Engineer: The target is AriR, a two-component-system connector protein from Escherichia: MSMQSQGMNFEMNLYAYLNKYDSRLSEEKLAIDKAVRDLYLYNEHVDNKSIILKLLSFLSSADDIVEKDIIRNALEVVLIFTLDDI

The starting minibinder is: NPPPPTPADIAANIARTPWIERRLTRIFLRDAERQGRLSGRTARIIAFIRRVMSELAKELRNLPPSERLRRALQQ

This is the structural model for those sequences.
Amino acid sequence: MSMQSQGMNFEMNLYAYLNKYDSRLSEEKLAIDKAVRDLYLYNEHVDNKSIILKLLSFLSSADDIVEKDIIRNALEVVLIFTLDDI
Amino acid sequence: NPPPPTPADIAANIARTPWIERRLTRIFLRDAERQGRLSGRTARIIAFIRRVMSELAKELRNLPPSERLRRALQQ
Repeated sequence: MSMQSQGMNFEMNLYAYLNKYDSRLSEEKLAIDKAVRDLYLYNEHVDNKSIILKLLSFLSSADDIVEKDIIRNALEVVLIFTLDDI
Repeated sequence: NPPPPTPADIAANIARTPWIERRLTRIFLRDAERQGRLSGRTARIIAFIRRVMSELAKELRNLPPSERLRRALQQ
């Protein structure tokens, strides 16, 4: 129970931040939404590492530099909610 | 609402690509350090991170004409 609530805290805090800056980070939020939907579709855990791996996969397959920069920004947002001394 | 990113903001984001690679690598290595060993899966993930970020860095160095960068900043 308590271990699962820590995973919920990451996702809740991430989406609170994304929703607060919706007008500036709307494309980045869409990329993260896609990563989360893919994880749910394949019954995978949603946590910072799994979202990171999905975004890296999207970055690897993207063919447009603007799209790649959006995904890179999305990665940076996810890293904000990872431990600070990393 | 804050203003959209400037050309300087985008250039700083591009310059931070190596920092992002280091943080990503550290996230996945931290578990290996706690376990005292590097798994084959973790090694493959780190190689993937390095490959993807290295390819992005190459593309950023060959960035298309300034008009494409300017359009990216206006979104």

How does it sit?

Analyst: Every structure and binding outcome here is computed rather than measured. On the binder's first helix, I20, L24 and F28 cover target L79, I52 and L53, while R16 and D31 form salt bridges with target E76 and K49. Its second helix lays I45, F48, I49, V52, L56 and L60 along target L53, L56, L59 and I65.

Engineer: Gain, loss or no change from N13L/R30K/L56S?

Analyst: A large predicted loss. Binder position 13 loses a backbone hydrogen bond to target R72, K30 rests against target I86, and the pose shifts. The small serine keeps target L59 but lets go of K68 and R72. That may matter, but the three effects cannot be separated.

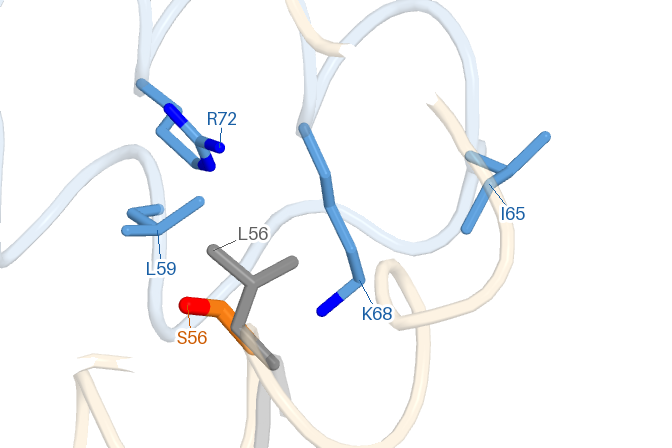
L56S, with the old side chain gray, the new one orange, and target L59, I65, K68 and R72 blue. The close-ups each come from a single predicted structure, whose polar contacts are dashed; the description keeps to bonds found in a majority of the models.

Engineer: Is R16H/L24N/F28A likely to gain or lose affinity?

Analyst: Likely to lose a great deal, with no reliable pose predicted. The mutant replaces the arginine paired with target E76 and two hydrophobic side chains that meet at target I52, plausibly costing both attraction and burial.

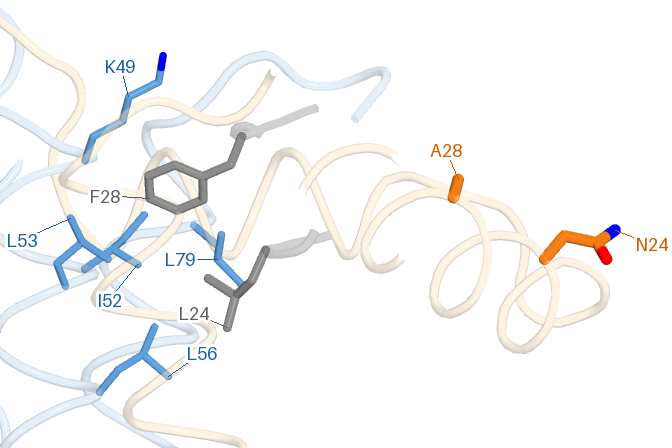
L24N/F28A overlaid on the earlier pose, with target K49, I52, L53 and L79.

Engineer: Suppose R26W/R30F/F48N were present. Would this be a poorer binder?

Analyst: Yes, a far poorer one in the prediction, with no dependable placement. Aromatic rings replace two arginines near the target's acidic tail, and a polar amide replaces the ring lying on target L56 and S60. Either change could be responsible.

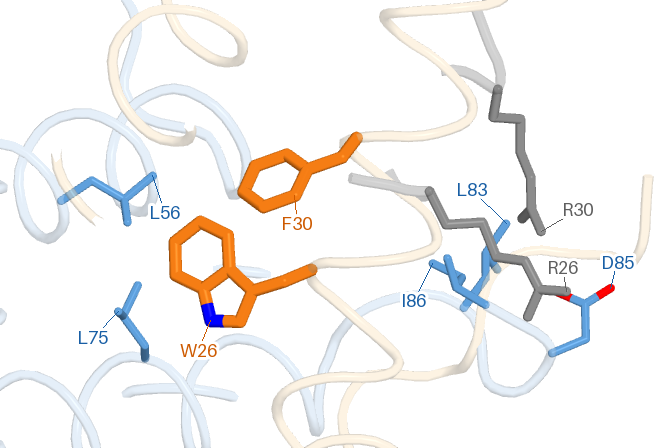
R26W/R30F overlaid on the earlier pose, with target L83, D85 and I86.

Engineer: Is N13I enhancing, neutral or detrimental for affinity?

Analyst: Detrimental, as modelled. The backbone hydrogen bond to target R72 disappears and isoleucine only grazes that residue, suggesting that a polar side chain suits this spot better.

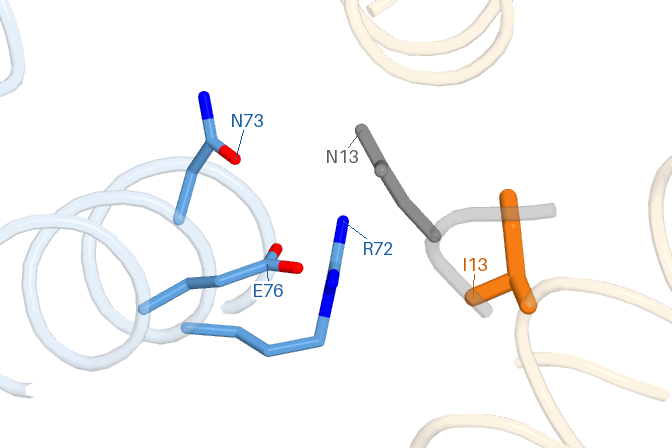
N13I beside target R72, N73 and E76.

Engineer: Does P3D/R23W/Q75M compromise recognition of the target?

Analyst: Yes, predicted recognition suffers badly, leaving the pose uncertain. Of the replaced residues, only R23 holds the target steadily, lying against target L79 and hydrogen-bonding to its backbone. It is a suspect, but the two loop substitutions may contribute.

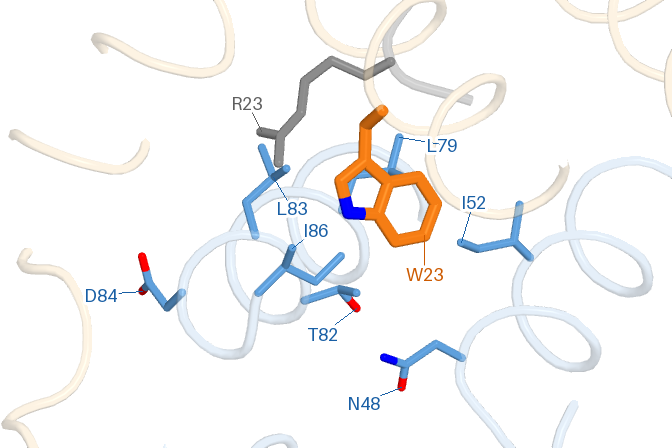
R23W among target L79, T82, D84 and I86.

Engineer: Gain, loss or no change from R37G?

Analyst: A predicted gain, and this mutant becomes the working design. Neither residue at this binder loop position has a lasting target contact, so contacts do not explain it. Glycine may ease the turn between helices.

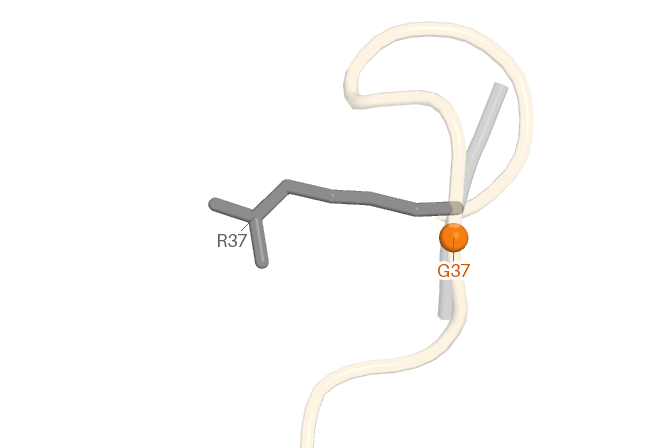
R37G, with no target residue close enough to draw.

Engineer: Is I20N likely to gain or lose affinity?

Analyst: Likely to lose heavily, and no trustworthy pose emerges. Binder I20 sits against target E76 and L79, where a polar amide would probably be buried without adequate partners.

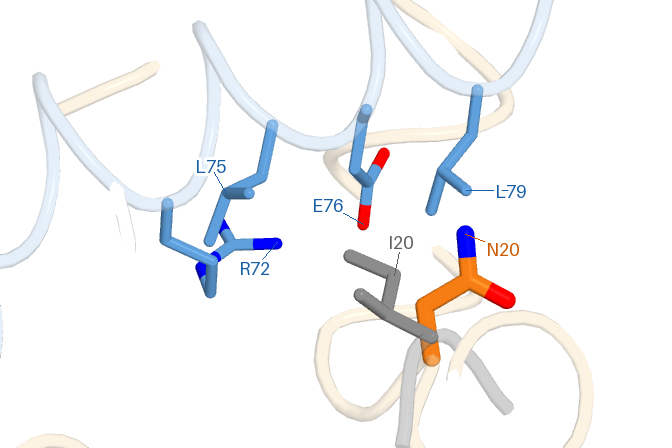
I20N overlaid on the earlier pose, with target R72, L75, E76 and L79.

Engineer: With P7V, would this be a poorer binder?

Analyst: Yes, it is expected to be much poorer. In the working design, P7 lies early in the first helix against target Y21, R24 and L25. Valine keeps none of these contacts, and the binder moves, bringing its R16 near the like-charged target R72 and taking its I20 off target E76.

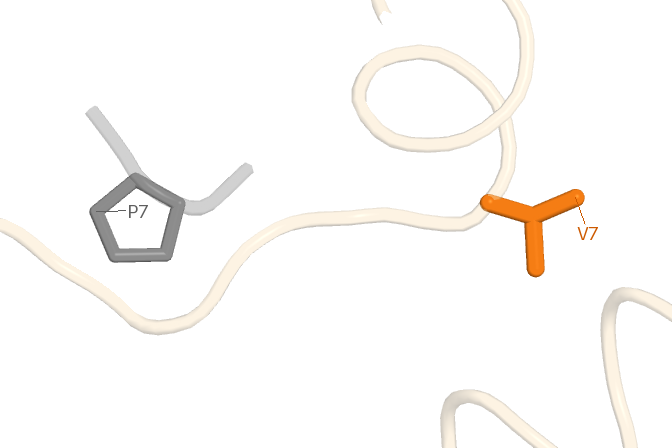
P7V, with the old binder overlaid on the new pose and no target residue close enough to draw.

Engineer: How would you classify S39T/K58E/E59D?

Analyst: Detrimental to predicted affinity. Binder positions 39 and 58 make no stable target contact before or after. The shorter D59 keeps the salt bridge to target K68 but loses the packing on target I65 and K68. The pose changes, and although binder N13 gains a hydrogen bond to target D69, binder I20 leaves target L79.

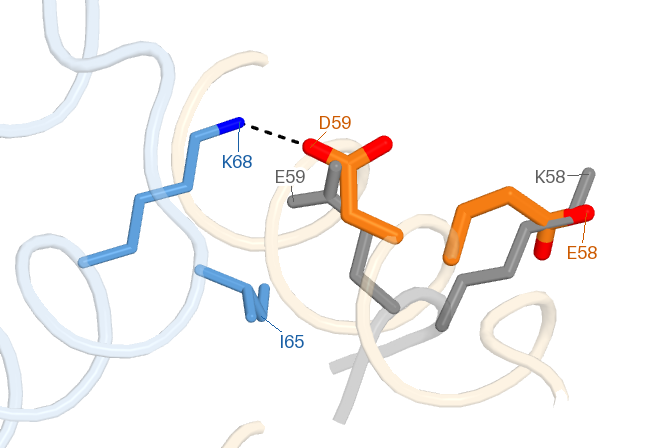
K58E/E59D with target I65 and K68.

Engineer: Does I49N compromise recognition?

Analyst: Yes, severely, according to the prediction, which finds no convincing pose. Binder I49, on the second helix, covers target L56, and asparagine is presumably too polar for that patch.

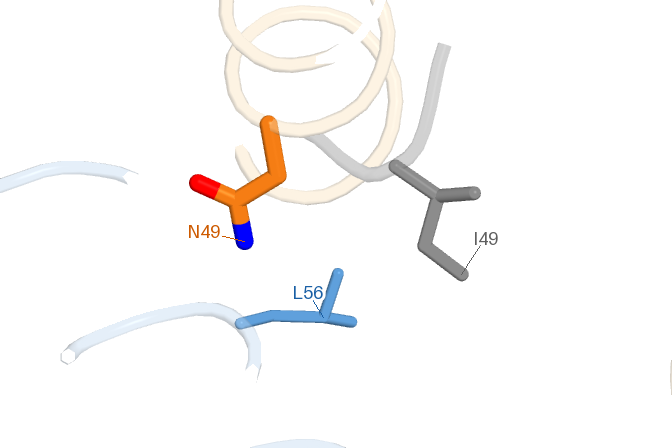
I49N overlaid on the earlier pose, with target L56.

Engineer: Gain, loss or no change from N13L/R30K/E59D?

Analyst: A large computed loss. Binder position 13 only brushes the target either way, K30 lacks arginine's salt bridge to target D85, and D59 again gives up target I65. Binder I20 also loses target L79. No single substitution can take the blame.

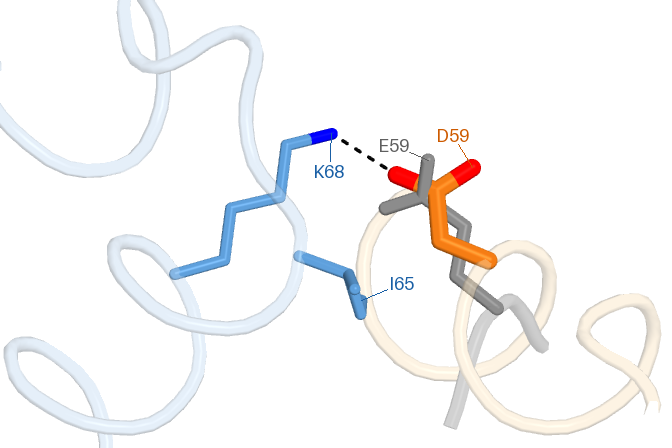
E59D facing target I65 and K68.

Engineer: Is A11E/R30K/E67V likely to gain or lose affinity?

Analyst: Likely to gain, and all three join R37G in the working design. Binder A11 skims target R72 and N73, whereas E11 has no persistent contact, nor does either residue at binder position 67. K30 stays against target D85 without the salt bridge. These contacts leave the gain unexplained.

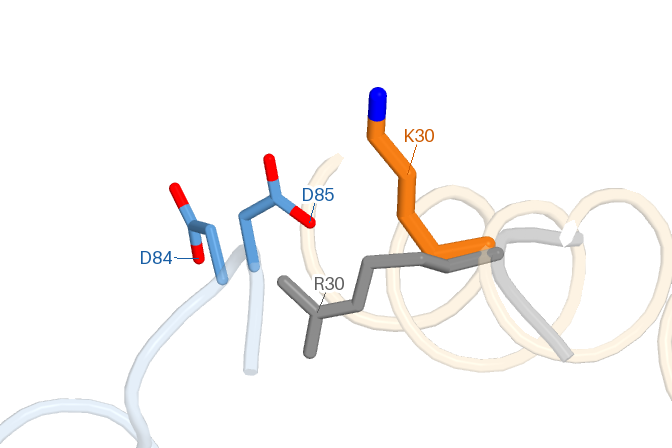
R30K near target D84 and D85.

Engineer: Suppose L60K were present. Would binding be poorer?

Analyst: Yes, far poorer as modelled. On the second helix, leucine fits against target I65 and R72, while lysine merely grazes target D69. The binder repositions, gaining contacts near its N-terminus but losing the hydrogen bonds from its N13 to target R72 and N73.

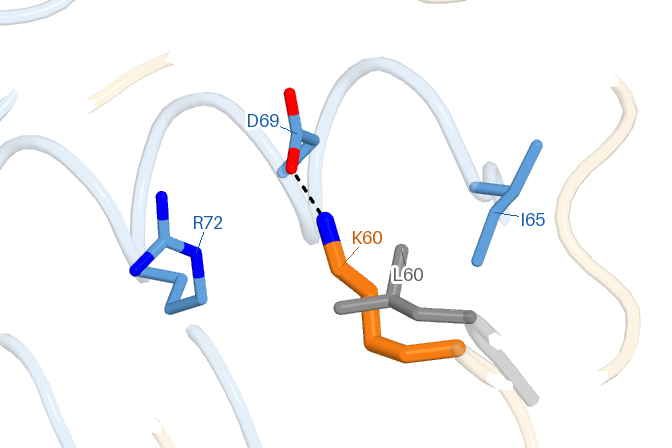
L60K with target I65, D69 and R72.

Engineer: Is R23Y enhancing, neutral or detrimental?

Analyst: Predicted to be detrimental. In the working design, R23 hydrogen-bonds to the backbone of target L79 and T82 and pairs with target D84. Tyrosine lies against target L79 and I86 but replaces none of those polar links, and binder R26 loses its own bridge to target D84.

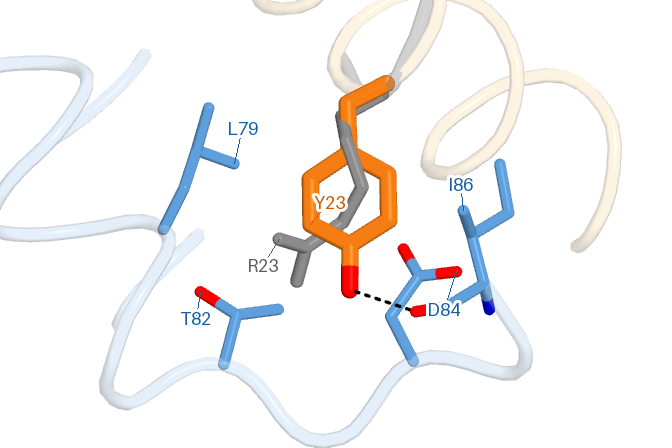
R23Y among target L79, T82, D84 and I86.

Engineer: Does I14V compromise recognition?

Analyst: Yes, modelled recognition weakens. Valine contacts target R72 more fully than isoleucine does, but neighbouring binder N13 loses its hydrogen bonds to that arginine, and the binder's N-terminal contacts rearrange. The added packing apparently does not compensate.

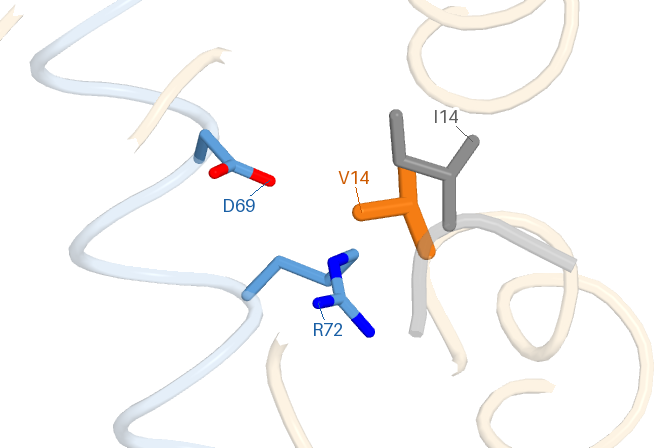
I14V beside target D69 and R72.

Engineer: Gain, loss or no change from I20F?

Analyst: A large predicted loss. The ring keeps target E76 and L79 and adds R72 and L75, yet binder T17 comes off target R72 and binder N13 loses its hydrogen bond to target N73. Together with I20N, this suggests the site needs a hydrophobic side chain of limited size.

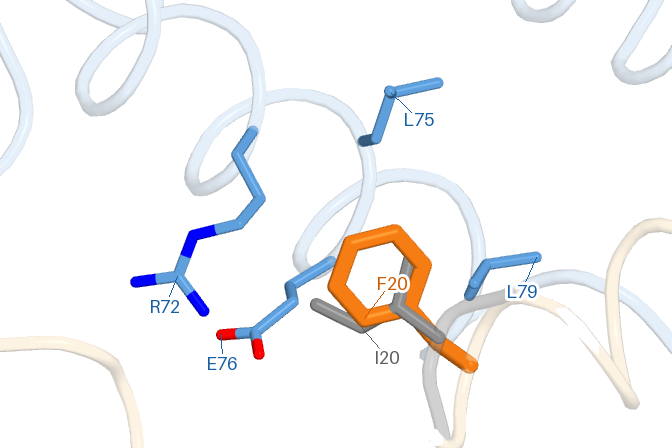
I20F among target R72, L75, E76 and L79.

Engineer: Is L60R likely to gain or lose affinity?

Analyst: Likely to lose a lot. Arginine forms a salt bridge with target D69 but abandons target I65 and R72, and binder N13 loses its bonds to the latter. As with lysine, charge seems a poor replacement for leucine's nonpolar fit.

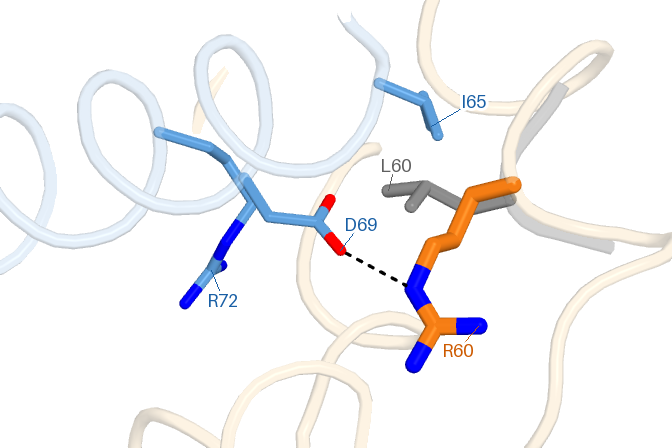
L60R with target I65, D69 and R72.

Engineer: With R23W alone, would this be a poorer binder?

Analyst: Yes, a poorer one is predicted. Tryptophan spreads over target L79, L83 and I86, but arginine's hydrogen bonds to the target backbone vanish, as do the bridges from binder R23 and R26 to target D84. As with tyrosine, aromatic surface appears to be worth less here than the polar network.

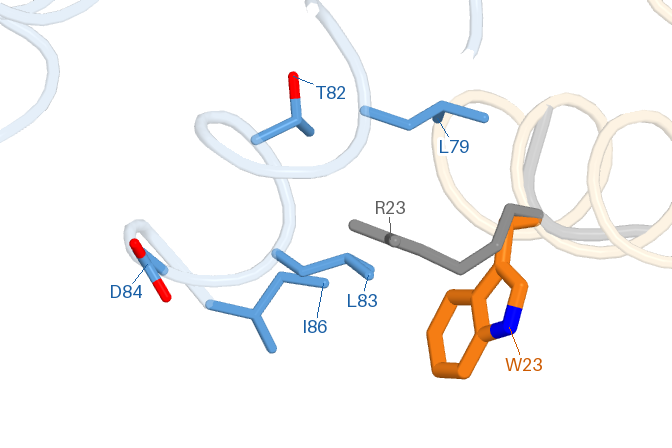
R23W among target L79, T82, L83, D84 and I86.

Engineer: Which design is best overall?

Analyst: The one carrying A11E/R30K/R37G/E67V, which has a confidently modelled interface and is predicted to be far better than the start: NPPPPTPADIEANIARTPWIERRLTRIFLKDAERQGGLSGRTARIIAFIRRVMSELAKELRNLPPSVRLRRALQQ

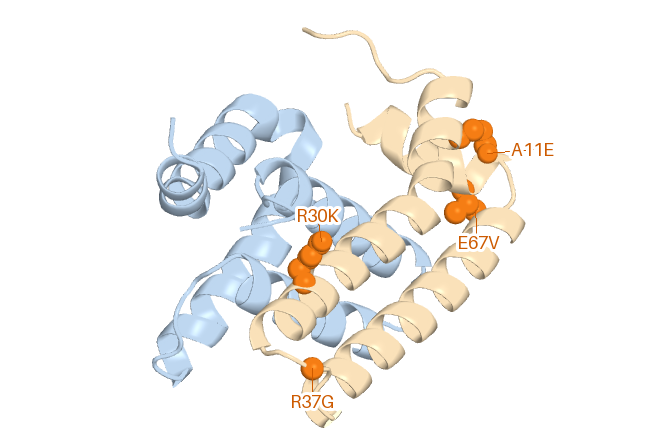
The whole final complex, with the target pale blue, the binder pale orange and the side chains that differ from the start as orange spheres.

Engineer: What does this target want from a binder?

Analyst: The predictions favor a hydrophobic face built from binder I20, L24, F28, F48, I49, L56 and L60, covering target I52, L53, L56, L59, I65 and L79. Single substitutions support I20, I49 and L60, while the case for the others rests on contacts and combined mutants.

Around that face, they favor polar partners: binder N13 for target R72 and N73, R23 for the target backbone and D84, and probably the salt bridges from binder R16, D31 and E59 to target E76, K49 and K68. They also favor keeping binder P7 and I14, along with G37 and the E11/K30/V67 combination, although those gains come mostly from positions outside the contact surface.

They disfavor polar or charged residues in the hydrophobic face, extra bulk at binder position 20 and aromatic rings at binder position 23, even where the new side chain makes contacts of its own.